The target was a helix-turn-helix transcriptional regulator from Alphaproteobacteria.

Target sequence: MTGSIKKHASQCLVAHGLDIFGDRWTLLVLRDMILYGKRRYGEFLEAEEAIATNVLADRLKRLAAEGLVTVSKDPDNRRSNIYTLTDKGLSLMPVIFEIMKWSAQYCDLNERRRKLIARLTAEPDTVMAEIRAREAANENPAETAARLHLLPR

Starting minibinder sequence: PDAVFDYLDSLPPDEREAFIRLAAADPAEARRIWREREGAAHGRPAPNYSPETFYFYVLFDKLYLN

In silico complex, binder last:
Amino acid sequence: MTGSIKKHASQCLVAHGLDIFGDRWTLLVLRDMILYGKRRYGEFLEAEEAIATNVLADRLKRLAAEGLVTVSKDPDNRRSNIYTLTDKGLSLMPVIFEIMKWSAQYCDLNERRRKLIARLTAEPDTVMAEIRAREAANENPAETAARLHLLPR
Amino acid sequence: PDAVFDYLDSLPPDEREAFIRLAAADPAEARRIWREREGAAHGRPAPNYSPETFYFYVLFDKLYLN
Repeated sequence: MTGSIKKHASQCLVAHGLDIFGDRWTLLVLRDMILYGKRRYGEFLEAEEAIATNVLADRLKRLAAEGLVTVSKDPDNRRSNIYTLTDKGLSLMPVIFEIMKWSAQYCDLNERRRKLIARLTAEPDTVMAEIRAREAANENPAETAARLHLLPR
Repeated sequence: PDAVFDYLDSLPPDEREAFIRLAAADPAEARRIWREREGAAHGRPAPNYSPETFYFYVLFDKLYLN
């Protein structure tokens, strides 16, 4: 009996959620997957918060063990993994959005952040559907650009 | 990813759109231009994002801010 035993009051749903994602680095990895479509170990290391390599490896392993991501081999580099959000992982989008919206009430916002928060407030379901569609399509950047009509033809 | 967003925000709207379309058509060249401009603006090398990360940052506006 190990990491699945809850040491908080076992009836508290907040504590149950925190056992899974109640960690700075777990939430920042989820942010990068949700907002920026990151999937590769090296991409997560690029975050400005500068996560240490051993911490990142541990958090990705935990996300996989909790069923929030799946792990597959990169077809272009079989020494590397690709981490893909599951439906369970994607269900955390509202959590990430509510953190952003709460923070925005207490920070000075530049125009970009103001527009983002306004969109998340006005159209959260649309944004979530767009992210789910991106993940379901498993698009690389070129495929996304084609869908958005950004390529010459 | 303030380094990409600040760059895009520094461009007039028509040049910003042109840059986004350049990134879609030739991401290596768009990334090269950005790295040179960002490094010159701040007196140090721009962050060395992977091409995929850079491209998603450039696409962010089209995905979420329309």

Nothing was measured at the bench; every structure and outcome described here was a computational prediction.

Trial 1 made the substitution Y49→W in a binder loop, where the tyrosine rested against target E46. Compared with the starting design, predicted binding was stronger. The tryptophan kept that contact, hydrogen-bonded to the E46 backbone and reached target E48, while binder D2 lost its hydrogen bond and like-charge approach to E48. In this background, the larger ring and its NH donor may have suited the acidic patch. This variant became the parent, the design on which further substitutions were made.

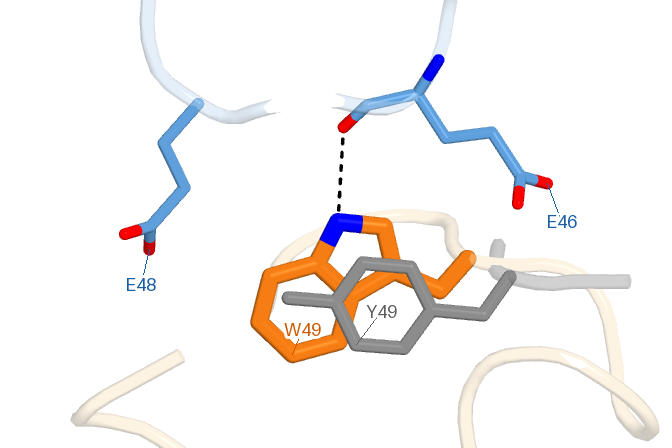
Y49→W beside target E46 and E48, with the old side chain in gray, the new one in orange and target residues in blue. Throughout, dashed lines are the polar contacts of just the one model drawn; only those that persist from model to model count as bonds in the text.

Trial 2 combined A24→M in helix 2 with S50→N in a loop. The alanine had grazed target L151, and the serine had hydrogen-bonded to target E46 through both backbone and side chain. Placed in the parent, the pair shifted predicted binding very unfavorably. The model could not position the binder reliably, so there were no new contacts to interpret, and neither substitution could be singled out.

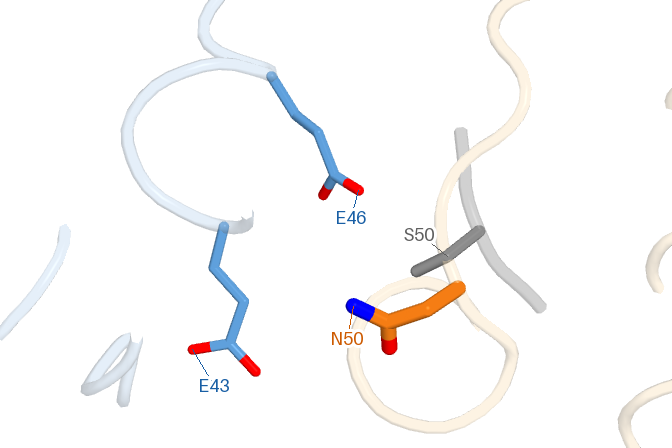
S50→N, shown with target E43 and E46.

Trial 3 paired F5→D in helix 1 with W49→D. Binder F5 had lain against target R112, and W49 against target E46 and E48. Considered together, these substitutions greatly worsened modelled binding. No dependable arrangement of the complex emerged. An aspartate at binder position 49 may have been repelled by the glutamates, although its effect was not separated from that at position 5.

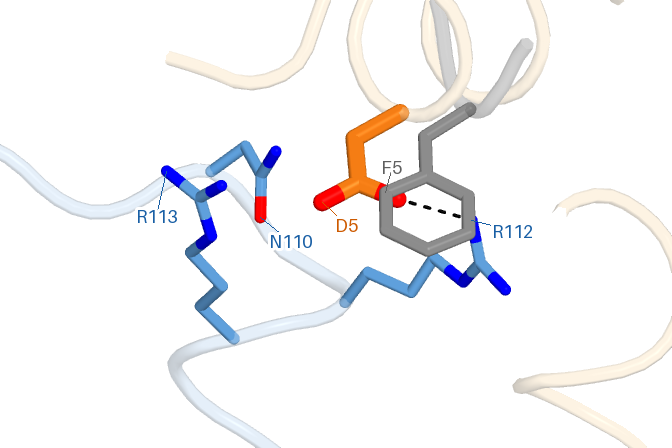
F5→D, shown with target N110, R112 and R113.

Trial 4 introduced Y55→R and L63→P in helix 4, where the tyrosine had touched target A142 and the leucine target P141, T144 and A145. Our calculations indicated that the pair strongly disfavored complex formation. The binder's placement became uncertain. Proline lacks a backbone NH and could have distorted the helix, but the arginine may also have contributed.

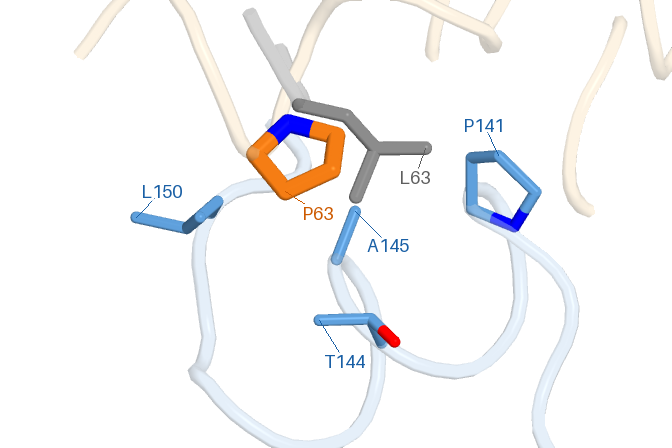
L63→P, shown with target P141, T144, A145 and L150.

Trial 5 tested Y64→I at the end of helix 4. The tyrosine had contacted target L35 and I131, with hydrogen bonds to R119, R134 and the backbone of I34 and L35. The model suggested that affinity was lower than before. Isoleucine retained the I131 contact and the bond from its own backbone to R119, but lost the rest, probably because it was shorter and had no hydroxyl.

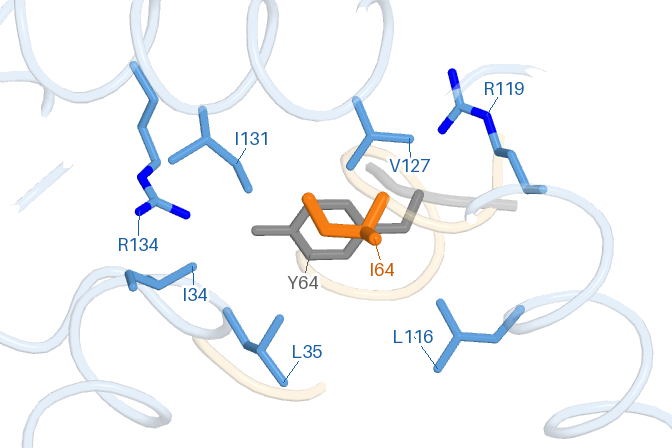
Y64→I among target residues including I34, L35, R119, I131 and R134.

Trial 6 made P1→L at the binder's N-terminus, where proline leaned on target Y36. Incorporating the leucine reduced predicted affinity. It still touched Y36, and its backbone added a hydrogen bond to target E48, so the contacts did not explain the decline.

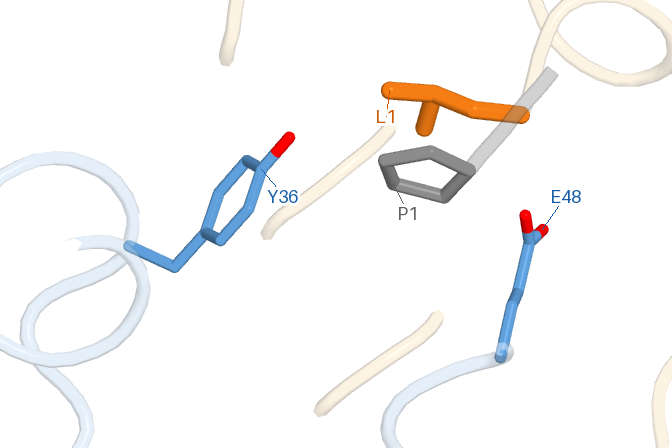
P1→L beside target Y36 and E48.

Trial 7 made N66→Y at the binder's C-terminus, where asparagine only brushed target R119. Relative to the parent, computed binding was weaker. The tyrosine was just as marginally engaged with R119, and binder D61 lost its close packing against target R112. These small differences offered no clear explanation.

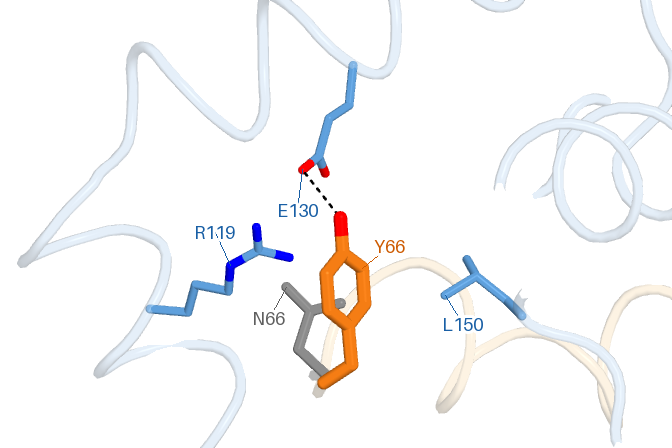
N66→Y, shown with target R119, E130 and L150.

Trial 8 tested D9→S in helix 1, where the aspartate formed a salt bridge with target R112. In the parent, this single substitution produced a large unfavorable shift in predicted binding. The model no longer settled on a reliable complex. Serine is short and neutral, so the result suggested that the charge pair helped anchor helix 1 to the target.

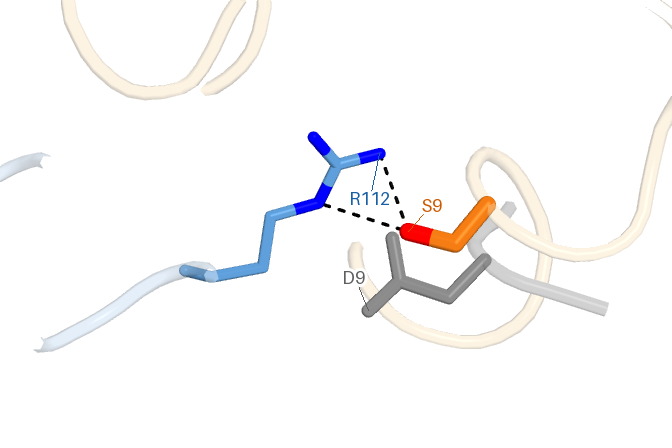
D9→S, shown with target R112.

Trial 9 combined P1→I with F60→L in helix 4. Both original residues had touched target Y36, and the phenylalanine also met target R112 and L116. Taken as a pair, the substitutions made modelled binding much worse. The resulting geometry was too uncertain to read. Leucine may have underfilled the space left by the ring, but replacing binder P1 had already been unfavorable in trial 6, so the loss could not be assigned to position 60 alone.

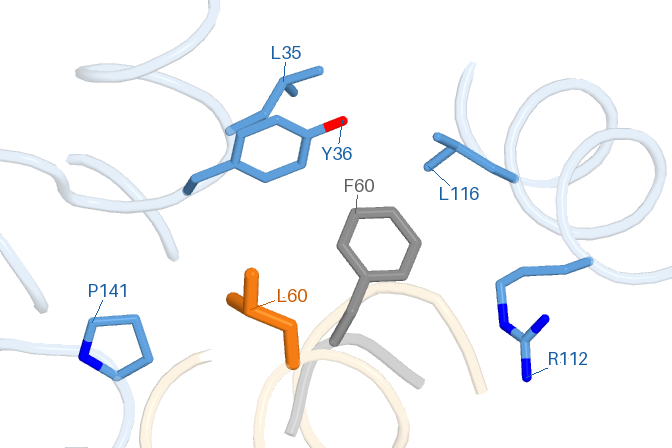
F60→L among target residues including Y36, R112 and L116.

Trial 10 paired I20→Y in helix 2 with Y64→F. Binder I20 had touched target P152, while the Y64 side chain had hydrogen-bonded to target I34, L35 and R134. The calculations indicated that this combination disfavored complex formation. The binder shifted, leaving Y20 skimming target L150 and F64 against target V127, E130 and I131, without the former hydrogen bonds. Loss of the hydroxyl was a plausible cause, consistent with trial 5, though it was not isolated.

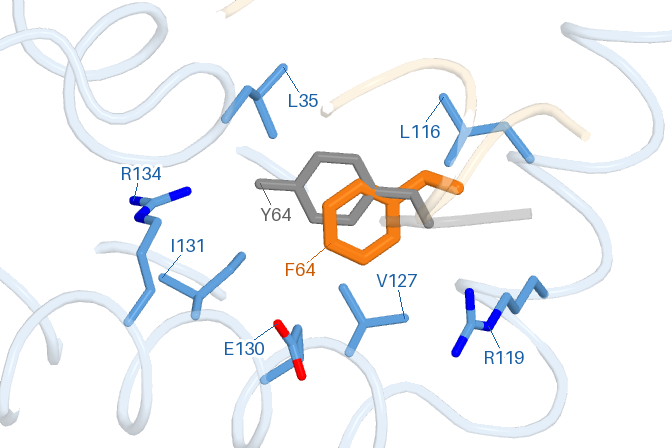
Y64→F among target residues including L35, V127, E130, I131 and R134.

Trial 11 introduced Y55→L and F56→R in helix 4. The tyrosine had contacted target A142, and the phenylalanine target N140 and P141. The model put affinity far higher than before. Both new residues touched P141. Binder R56 also lay along target Y36, G37 and K38, hydrogen-bonded to the backbone of Y36 and G37, and formed a salt bridge with target E43. These interactions probably outweighed its proximity to the positive target residues R39 and R40, although the leucine's share was unknown. Both substitutions joined W49 in the new parent.

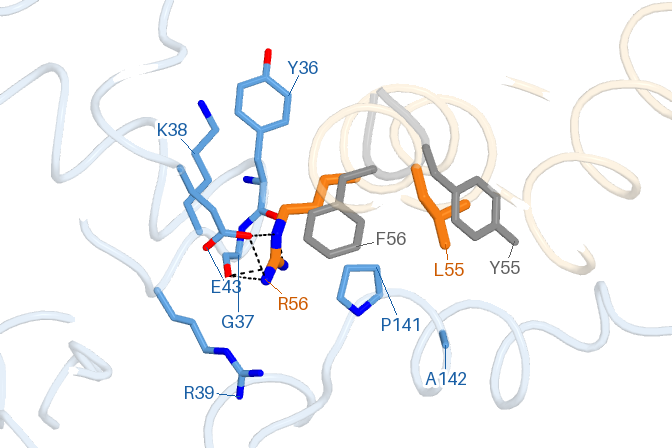
F56→R and Y55→L with target residues including Y36, G37, E43, P141 and A142.

Trial 12 combined R56→E with L65→F in the C-terminal loop. The arginine had paired with target E43, and the leucine had nestled against target R112, K115 and L116. Incorporating both sharply reduced predicted affinity. Binder E56 kept the target P141 contact but faced E43 with a like charge, while F65 met target L116 and V127. Binder E52 also lost its salt bridge to target R40. Charge reversal seemed a likely cause, though the phenylalanine could have added to it.

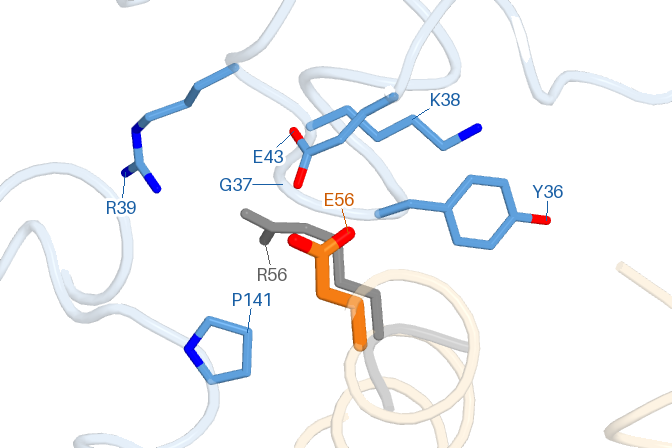
R56→E with target residues including Y36, G37, E43 and P141.

Trial 13 paired F5→Q with W49→M. Binder F5 had touched target Y36 and R112, and W49 had engaged target E46 and E48. Against the parent, predicted binding was roughly equivalent. The glutamine still lay against R112 and the methionine scarcely reached E46, while binder P1 and A3 picked up contacts with E48. Neither aromatic ring appeared essential here, perhaps because those contacts compensated. The parent was retained.

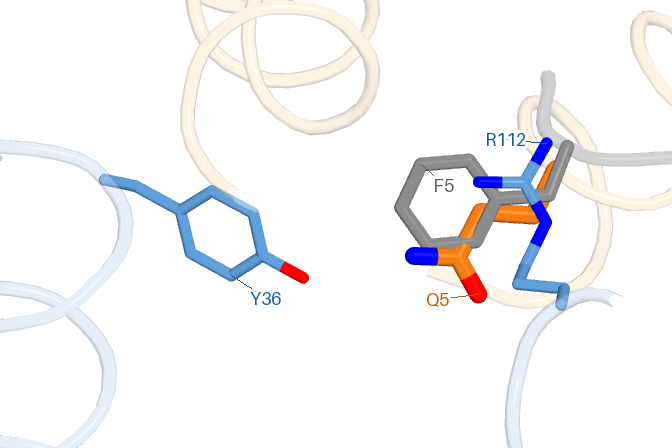
F5→Q beside target Y36 and R112.

Trial 14 tested R56→Y alone, replacing the arginine that linked target E43 with the backbone of Y36 and G37. Placed in the parent, it moved modelled binding in a strongly unfavorable direction. Tyrosine covered much the same surface and hydrogen-bonded to G37 and E43, but could not form a salt bridge. The bond to Y36 and the bridge from binder E52 to target R40 also disappeared. Arginine's charge and multiple donors therefore seemed to matter more than bulk.

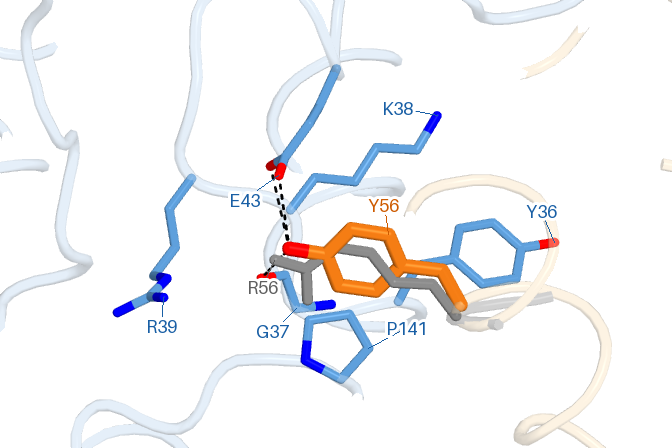
R56→Y with target residues including Y36, G37, K38 and E43.

Trial 15 combined S50→A with L59→F in helix 4. The serine's backbone had bonded to target E46, and the leucine had sat against target P141, T144 and A145. Considered jointly, the substitutions worsened computed binding. Alanine preserved the backbone bond, while phenylalanine exchanged T144 for target L150. Nearby, binder T53, L63 and Y64 lost contacts with target E46, R119 and V127, respectively. The larger ring may have nudged helix 4, but the alanine could not be ruled out.

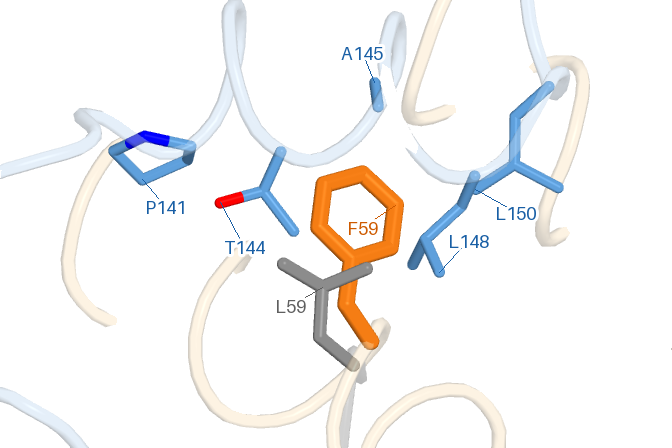
L59→F beside target P141, T144, A145, L148 and L150.

Trial 16 paired W49→Y with N66→Q. The tryptophan had contacted target E46 and E48, and the asparagine had been at the fringe of target R119. Our calculations indicated that the pair favored complex formation. Tyrosine kept only the packing against E46, and glutamine remained peripheral, so the contacts did not account for the gain. Since trial 1 had preferred tryptophan, either the glutamine or the altered helix 4 background may have made the difference. Both substitutions were carried forward.

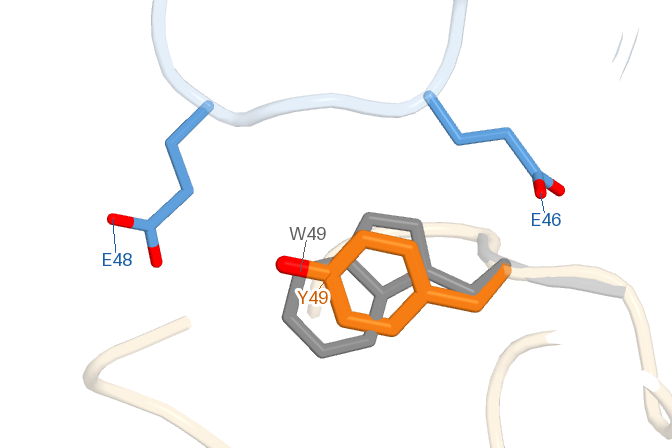
W49→Y beside target E46 and E48.

Trial 17 tested L63→Q in helix 4, where the leucine touched target T144 and L148 and its backbone bonded to target R119. The model suggested that affinity ended up lower than the parent's. Glutamine held only the T144 contact, and neighboring binder Y64 lost its hold on target L35 while gaining a bond to target R134. A polar amide was probably a poorer partner for the nonpolar L148.

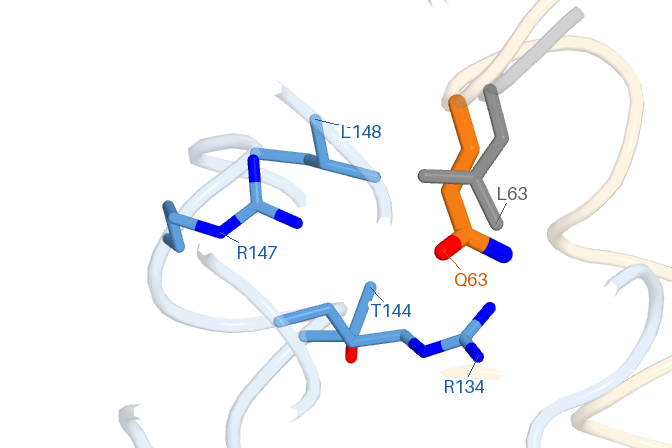
L63→Q, shown with target R134, T144, R147 and L148.

Trial 18 made Y64→T. In this parent, the tyrosine lay against target L35, L116 and V127 and hydrogen-bonded to the backbone of I34 and L35. Incorporating threonine reduced expected affinity. Its only contact was a bond from its backbone to target R119. Although threonine has a hydroxyl, it was presumably too short to reach the same backbone groups or fill the nonpolar space.

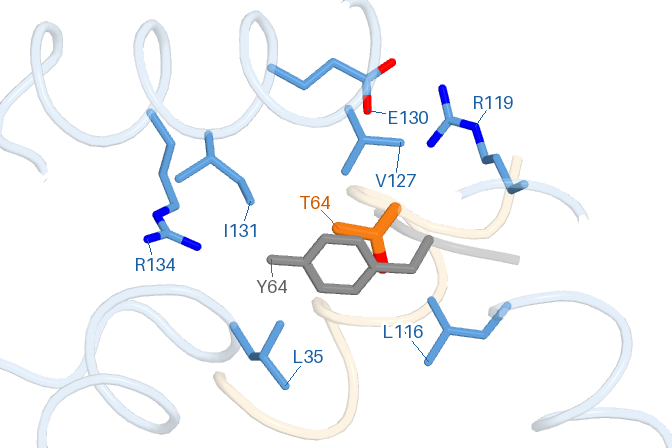
Y64→T among target residues including L35, L116, R119 and V127.

Trial 19 made L63→R, replacing the leucine that rested on target T144 and L148. Versus the parent, predicted binding was weaker. Arginine kept T144 and formed a salt bridge with target E139, but lost L148 and approached the positive target R147. Binder Y64 again lost its bond to the target L35 backbone. As with glutamine, new polar interactions apparently did not make up for leucine's nonpolar fit.

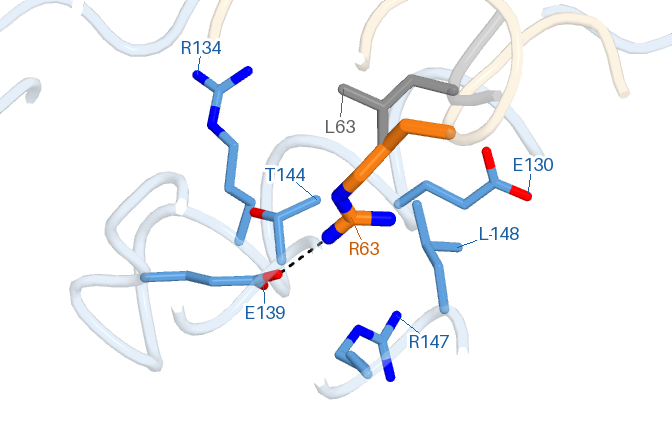
L63→R with target residues including E139, T144, R147 and L148.

The best design overall was the variant from trial 16. It differed from the start by Y55→L, F56→R and N66→Q, with position 49 back at tyrosine. Its predicted binding was far better than the starting design's, and its interface was modelled with confidence.

Final minibinder sequence: PDAVFDYLDSLPPDEREAFIRLAAADPAEARRIWREREGAAHGRPAPNYSPETFLRYVLFDKLYLQ

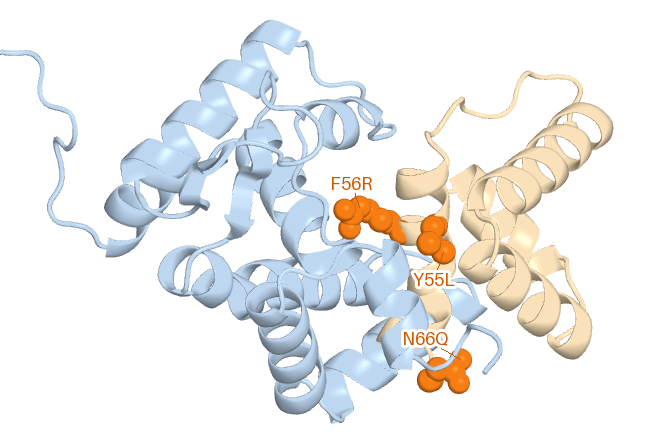
The whole final complex, with the target in pale blue, the binder in pale orange and side chains that differ from the start as orange spheres.

Overall, the predictions favored an interface carried by binder helix 4 and supported by helix 1. At binder position 56 they favored arginine, which paired with target E43 and bonded to the backbone of Y36 and G37. At 64 they favored tyrosine, long enough to cover nonpolar surface and bring a hydroxyl to the backbone of target I34 and L35. Leucine was preferred at 63, against target T144 and L148, and aspartate at 9, opposite target R112. Binder L55, L59, F60 and L65 supplied further nonpolar contact, although each was varied only alongside another substitution. Proline was preferred at position 1 for unclear reasons, while positions 5 and 49 together tolerated neutral, nonaromatic replacements.

The predictions argued against removing the charge at binder position 9 or 56, placing polar or charged residues at 63, shortening Y64, or putting tyrosine at 66. With the weaker evidence of paired substitutions, they also discouraged proline within helix 4, extra bulk at 59, loss of the hydroxyl at 64, and acidic side chains facing target E43, E46 and E48.